Designing a minibinder for a DUF1364 domain-containing protein

The target is a DUF1364 domain-containing protein, modelled with this sequence: MIKSVKIRESARNEACSLRVHPQCQDGETVVFCHLQSNYRGMGFKSPDLFGVYGCNWCHSWLDSGKVDMHDQMRALQETQMKLYEKELIQVK

The starting binder has this sequence: MEIEFEGYKIEVPDDDDEVAAGVAGIAFILLQKLFKSHGDNPEEFEEKFKKYMAEMQEFADRVEKALEEEKKKKQ

This is the structural model for those sequences.
């Protein structure tokens, strides 16, 4: 499994990228939330590639299937841009 | 050992953080290309995103296997 503690911990005190729940909040409850895979059972287990910054409220909706794919894609792009800005990913 | 994906090459050292950063970098590049290439059809865009995730997961598995092989060589 490809994973990185540095990437997961980068969510500390960041803005929530999901921004779908009415009680959405930045900062203290924001964690690195893994997106659901539609190809489970194929042996691919690299959740740190598909994580988004999400507060506890938005995270609960993500895990409940209440976040549509468009919002997931937007959040993924925003999170990856932050990782790039923090120099936690390498672009060759 | 090098692994190639979509014209990008990644060297697979036995350093987990370096490997993760490199794979995430490829994921970043390809996601940007996906956003630039999407059309007006929401279902087509969603299908391309699912395909992107599947292909990146397959690539990550190849890299993980190569990382395990490199660690065996250096023990």
């Amino acid at each position: 499994m490809i994973k990185s503690v540095k990437i997961r911990e980068s969510a500390r005190n960041e803005a929530c990228s999901l921004r779908v729940h009415p009680q959405c909040q930045d900062g203290e409850t924001v964690v690195f939330c893994h997106l659901q895979s539609n190809y489970r059972g194929m042996g691919f287990k690299s959740p740190d590639l598909f994580g988004v910054y999400g507060c506890n409220w938005c995270h609960s909706w993500l895990d409940s299937g209440k976040v549509d794919m468009h919002d997931q894609m937007r959040a993924l792009q925003e999170t990856q841009m932050k990782l790039y800005e923090k120099e936690l990913i390498q672009v060759k | 050992m090098e692994i190639e994906f979509e014209g990008y090459k990644i060297e697979v050292p036995d350093d987990d953080d370096e490997v993760a950063a490199g794979v995430a970098g490829i994921a970043f590049i390809l996601l940007q290309k996906l956003f630039k290439s999407h059309g007006d059809n929401p279902e087509e865009f969603e299908e391309k995103f699912k395909k992107y995730m599947a292909e990146m997961q397959e690539f990550a598995d190849r890299v993980e296997k190569a990382l395990e092989e490199e660690k065996k060589k250096k023990q």

Every structure here is computed, and every verdict on binding comes from judging those predicted interfaces rather than from measurement.

We begin with V19A/F35L/D61E. In the binder, Val19 grazes the target's Ile2, Phe35 rests on its Met73 and Gln77, and Asp61 meets its Phe44. Predicted binding is essentially unchanged, so the starting design remains the parent sequence. Leu35 keeps both partners, suggesting that an aromatic ring is optional there, while Glu61 finds no steady contact.

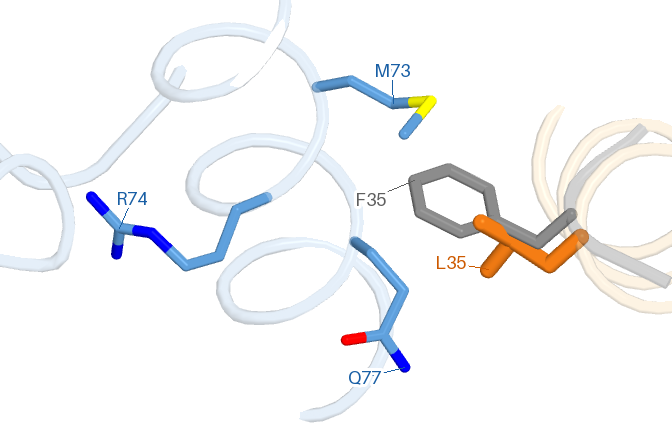
F35L beside Met73, Arg74 and Gln77, with the old side chain gray, the new one orange and target residues blue. The close-ups each come from a single predicted structure, whose polar contacts are dashed; the text follows the consensus of the predictions, so the two can differ.

Next comes A21M/I29F. The binder's Ala21 makes a backbone hydrogen bond with the target's Gln90, and Ile29 lies against its Val91. By the model, this mutant is about as likely to bind as the parent sequence. Met21 keeps the bond and reaches the target's Leu88, and Phe29 adds its Tyr84, but the extra contact brings no evident benefit.

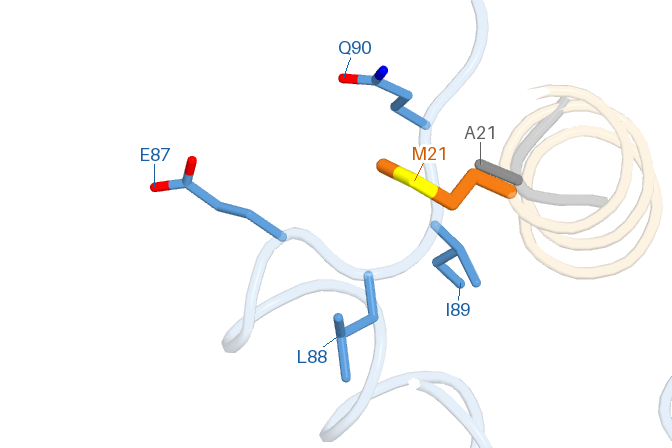
A21M with the target's Glu87, Leu88, Ile89 and Gln90.

K9E reverses a charge on the binder's second strand, where Lys9 has no steady target partner. The prediction holds level. Glu9 has no partner either, which probably explains the indifference.

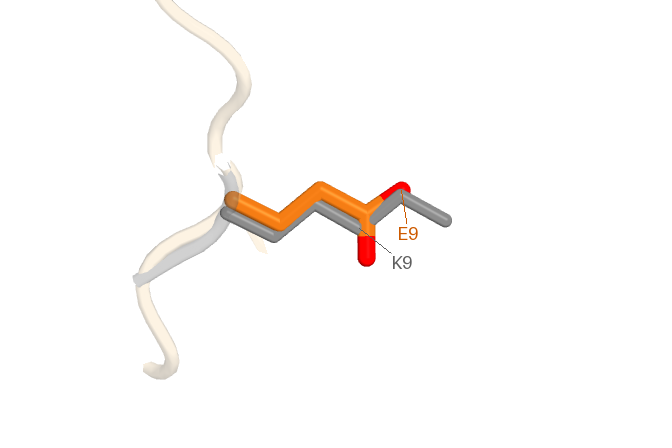
K9E, with no target residue near enough to be drawn.

In M53L, the old methionine on the binder's second helix leans on the target's Phe50. There is no predicted gain or loss. Leu53 leans on the target's Phe44 instead, apparently an even trade of one aromatic neighbour for another.

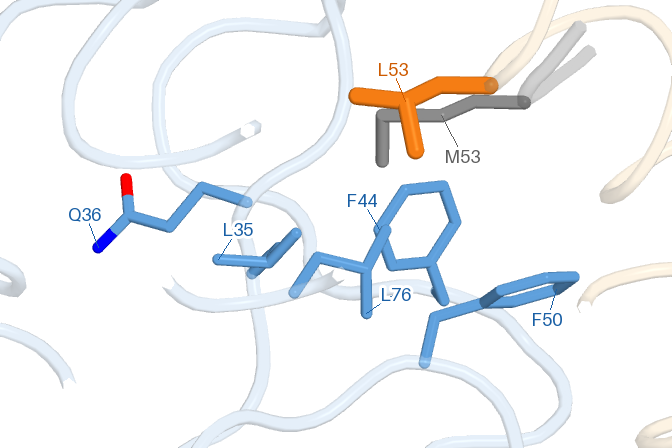
M53L among the target's Leu35, Gln36, Phe44, Phe50 and Leu76.

Now take L34E/K50I/E58Y. Of these binder residues, only Lys50 steadily touches the target, at Met69. Modelled binding stays much the same. Ile50 still meets Met69, and the other two remain unengaged. Elsewhere, the binder's Asp17 gains a salt bridge to the target's Lys6 while Gln32 loses its hydrogen bond to the target's Gln77, and these may offset each other.

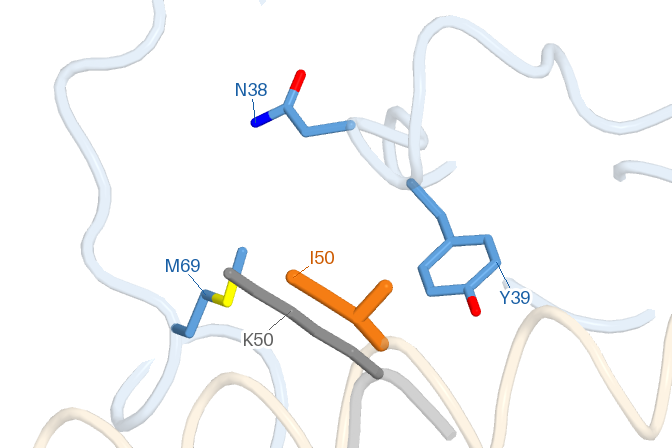
K50I near the target's Asn38, Tyr39 and Met69.

D16E/A27L alters two residues of the binder's first helix, which brush the target's Lys3 and Gln80 respectively. The model sees no real difference. Glu16 stays marginal, while Leu27 settles against the target's Leu49 and Phe50. Those contacts look chemically suitable, and they do not explain the flat result.

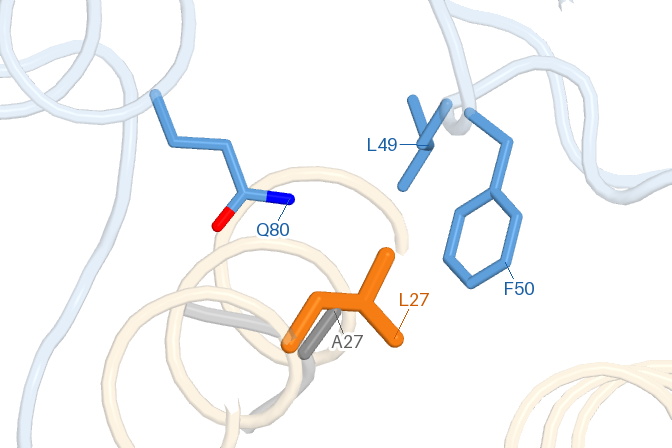
A27L with the target's Leu49, Phe50 and Gln80.

Consider V23L/A54V/E64Y. The binder's Val23 touches the target's Leu49, Ala54 touches its Tyr39, and Glu64 hydrogen-bonds to the backbone of its Met1. The result is a predicted loss, and the parent sequence stays. Leu23 hardly reaches Leu49, Val54 has no steady partner, and Tyr64 gives up the bond to lie on the target's Ile2. All three lose their original grip, so we cannot single one out.

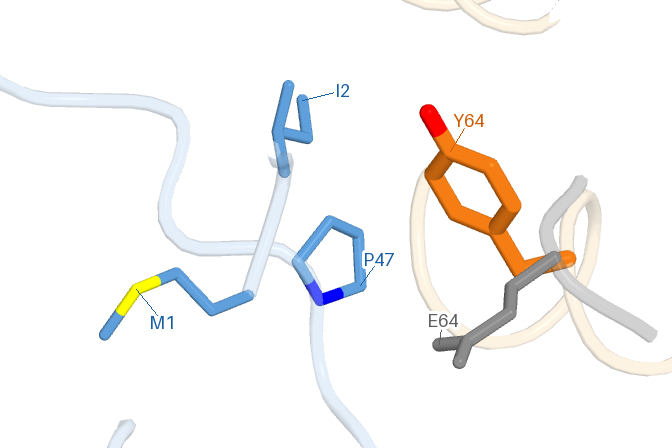
E64Y beside the target's Met1, Ile2 and Pro47.

A24I replaces a small residue on the binder's first helix that sits against the target's Ile89. This mutant is more likely to bind, by the model, and becomes the parent sequence. Ile24 keeps Ile89 and also reaches the target's Leu49. The larger, branched side chain probably fills space between these two hydrophobic residues that alanine leaves empty.

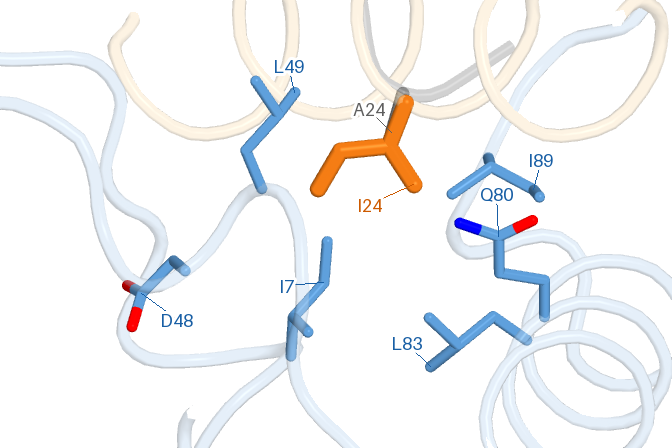
A24I among target residues including Leu49, Leu83 and Ile89.

We turn to F35L on its own, where the binder's phenylalanine covers the target's Met73 and Gln77. Predicted binding holds steady, and Phe35 is retained. Leucine covers the same pair, supporting the idea that this site needs nonpolar bulk more than a ring.

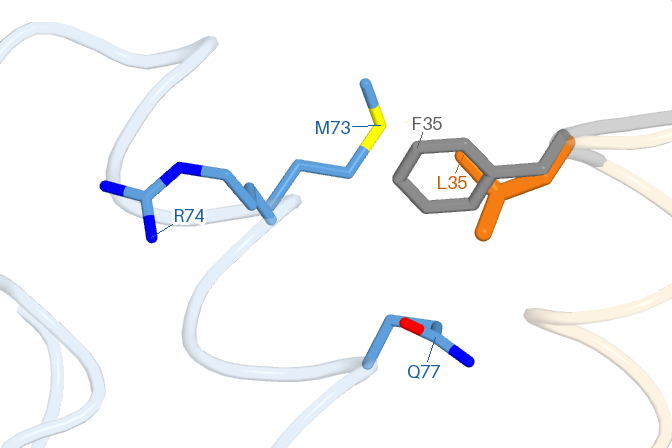
F35L with the target's Met73, Arg74 and Gln77.

In A27E/L31M/Q57E, the binder's Ala27 starts at the fringe of the target's Gln80, Leu31 on its Leu76 and Gln77, and Gln57 on its Phe44. The mutant ties with the parent sequence in the model and is set aside. Glu27 hydrogen-bonds to Gln80, Met31 adds the target's Met73, and Glu57 bonds to the backbone of its Lys45. The cost of burying charged groups may cancel what the new bonds offer.

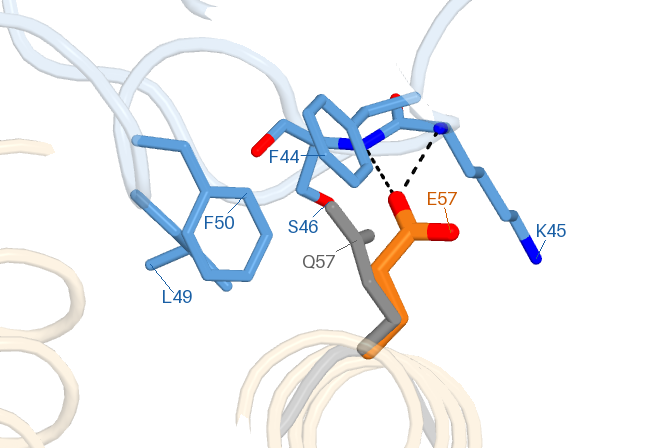
Q57E beside the target's Phe44, Lys45, Ser46 and Phe50.

The next mutant is D17E/S37K/Q57E. The binder's Asp17 hydrogen-bonds to the target's Ser4 and touches its Lys6, Ser37 has no steady partner, and Gln57 rests on its Phe44. We get a predicted gain, and all three changes enter the parent sequence. Glu17 keeps the Ser4 bond and adds bonds to the target's backbone at Val5 and Lys6. Glu57 bonds to its backbone at Lys45 and Ser46, while Lys37 stays free. Carboxylates are good partners for backbone NH groups, and the extra reach at 17 plausibly helps, though no change is isolated here.

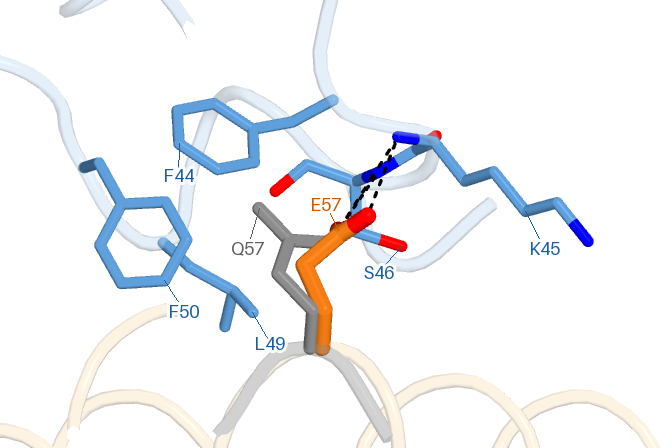
Q57E with the target's Phe44, Lys45, Ser46, Leu49 and Phe50.

With A21Q/K71L, we change the binder's Ala21, which touches the target's Ile89 and Gln90, and Lys71, which has no steady contact. The model finds this mutant less likely to bind, so it is dropped. Gln21 keeps the backbone bond to Gln90, but its packing moves to the target's Leu88, and Leu71 stays unengaged. Size alone is a doubtful explanation, since methionine was tolerated at 21 earlier. Glutamine's polarity, or an exposed leucine, could matter.

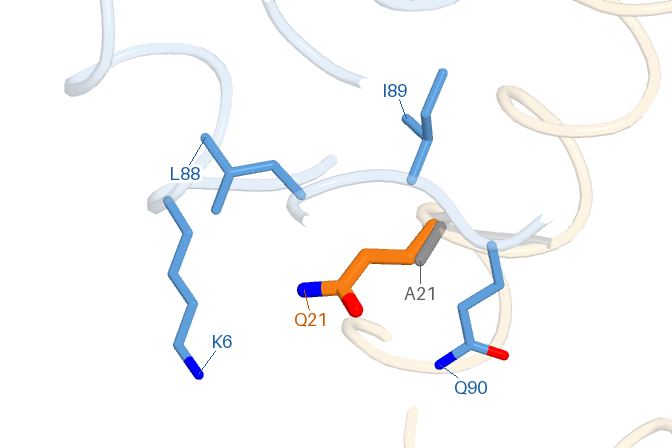
A21Q near the target's Lys6, Leu88, Ile89 and Gln90.

I10A/K50L involves the binder's Ile10, a strand residue without a steady target partner, and Lys50, which lies on the target's Met69. A predicted gain makes this the new parent sequence. Leu50 stays on Met69, Ala10 skims the target's Gln90, and the binder's neighbouring Glu11 gains a backbone hydrogen bond to Gln90. A smaller residue at 10 may let the strand approach. Leucine also suits methionine, although the earlier mutant with isoleucine at 50 showed no benefit.

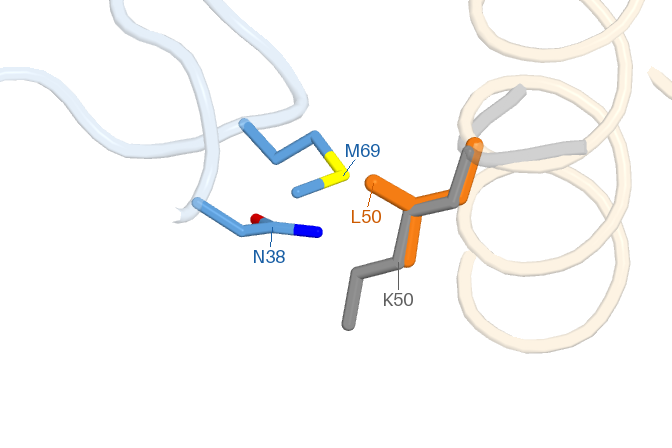
K50L beside the target's Asn38 and Met69.

Now for E17L/F35Y/M53K. The binder's Glu17 bonds to the target's Ser4, Val5 and Lys6, Phe35 lies on its Met73 and Gln77, and Met53 lies on its Phe44 and Phe50. The predicted loss is large, and the mutant is discarded. Leu17 cannot make side-chain hydrogen bonds and only skims the target. Tyr35 keeps both partners. Lys53 bonds to the backbone of the target's Gln36 but leaves Phe44 and brings charge next to Phe50. The changes at 17 and 53 are both plausible causes.

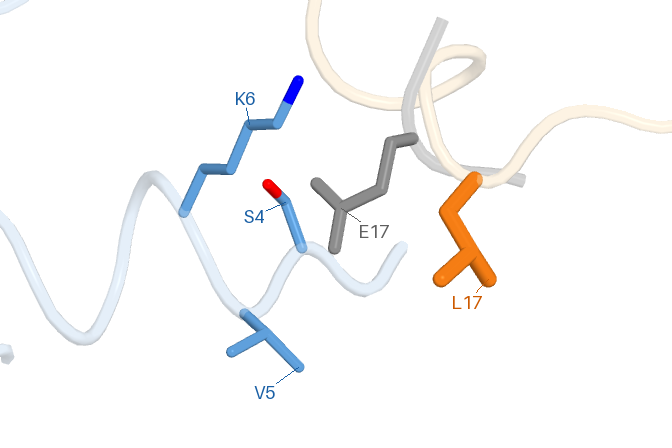
E17L with the target's Ser4, Val5 and Lys6.

L50K/E57Q restores two starting residues, replacing the binder's Leu50, on the target's Met69, and Glu57, on its loop around Lys45. By the model, binding is no more or less likely, and the parent sequence stands. Lys50 still touches Met69, and Gln57 keeps the backbone bonds to Lys45 and Ser46. This hints that the earlier gains owe more to their accompanying changes, such as those at 10 and 17.

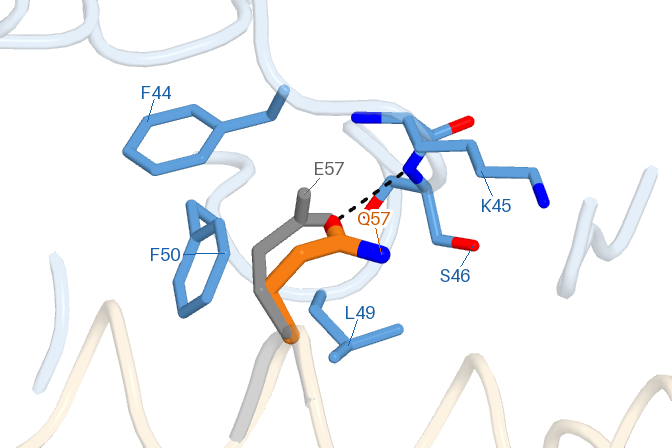
E57Q beside the target's Phe44, Lys45, Ser46 and Phe50.

E17Y changes only the binder's glutamate that bonds to the target's Ser4, Val5 and Lys6. It comes out as a predicted loss and is not kept. The binder shifts position, Tyr17 ends up against the target's Gly65, and the binder's Glu11 loses its bond to the target's Gln90. Like leucine, tyrosine lacks the carboxylate that seems to anchor this end of the helix.

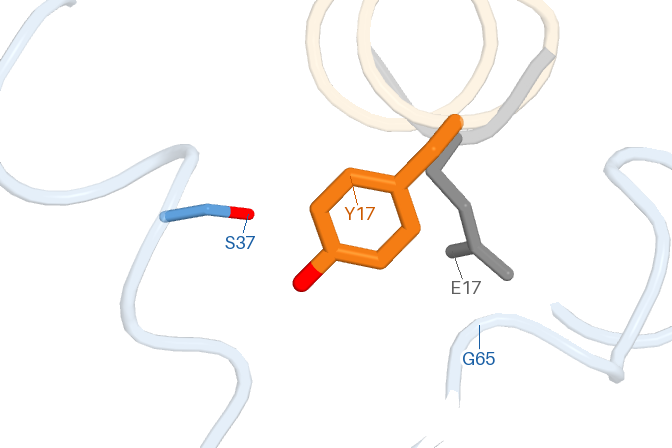
E17Y near the target's Ser37 and Gly65, with the old binder laid onto the new pose.

In Y52M, the binder's tyrosine makes only glancing contact with the target's Phe50, Leu76 and Gln80. The mutant is far less likely to bind, by the model, so Tyr52 stays. Met52 does pack against Phe50, but the binder's Phe35 loses the target's Met73, and Ala60 and Val63 lose its Ile2. The direct contacts do not explain such a drop. Perhaps the ring helps hold the binder's helices in place.

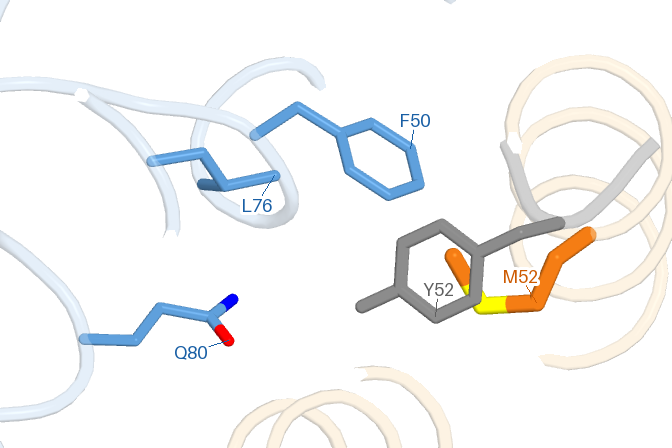
Y52M with the target's Phe50, Leu76 and Gln80.

Then we have A21P/L50M/E57R. The binder's Ala21 meets the target's Ile89 and Gln90, Leu50 meets its Met69, and Glu57 bonds to its backbone at Lys45 and Ser46. A large predicted loss rules this mutant out. Pro21 and Met50 keep their partners, but Arg57 retains only the target's Phe44, and the binder's Glu17 loses its bonds to the target's Ser4 and Val5. Arginine cannot accept hydrogen bonds as glutamate and glutamine do, and proline may distort the first helix. Either could contribute.

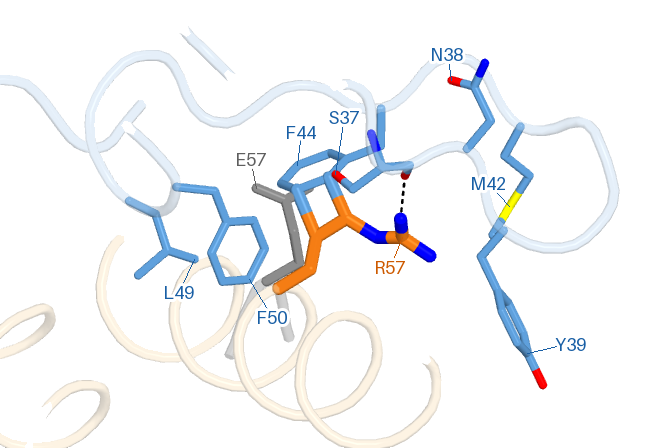
E57R among target residues including Tyr39, Phe44, Leu49 and Phe50.

The best design carries I10A/D17E/A24I/S37K/K50L/Q57E. It shows a large predicted gain over the start and has a confidently modelled interface. Its sequence is: MEIEFEGYKAEVPDDDEEVAAGVIGIAFILLQKLFKKHGDNPEEFEEKFLKYMAEMEEFADRVEKALEEEKKKKQ

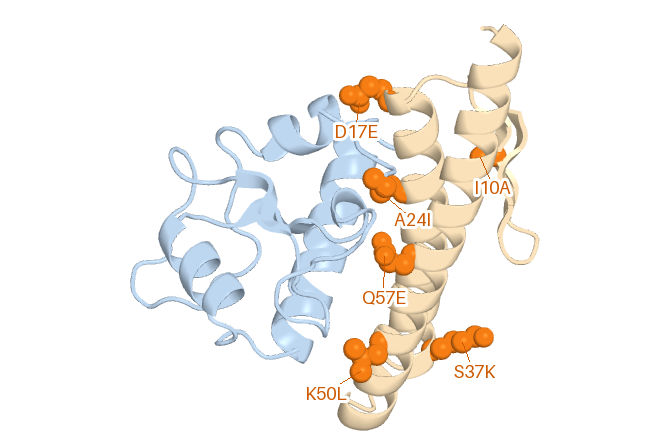
The final complex, with the target pale blue, the binder pale orange and side chains that differ from the start as orange spheres.

So what does this target want? The predictions favor a broad nonpolar face. The clearest evidence is for isoleucine at binder position 24, spanning the target's Leu49 and Ile89. The binder's Phe28 covers the target's Met81, Tyr84, Ile89 and Val91, though it was never varied. Binder residues Leu31, Phe35, Phe45 and Phe49 line the target's helix from Met69 to Gln77, and Met53 meets its Phe44 and Phe50. Leucine serves about equally at 35 and 53, and position 50 is permissive.

Around that face, the predictions favor hydrogen bonds to the target's backbone: glutamate at binder position 17 for the Ser4 to Lys6 segment, glutamate or glutamine at 57 for Lys45 and Ser46, and Glu64 for Met1. They also favor keeping Tyr52, and alanines at 10 and 21, where the binder's backbone approaches the target's Gln90. They argue against tyrosine at 17 and methionine at 52. Leucine at 17, glutamine or proline at 21, positive charge at 53 or 57, and the larger residues tried at 23, 54 and 64 also look best avoided, although each was tested only alongside other changes.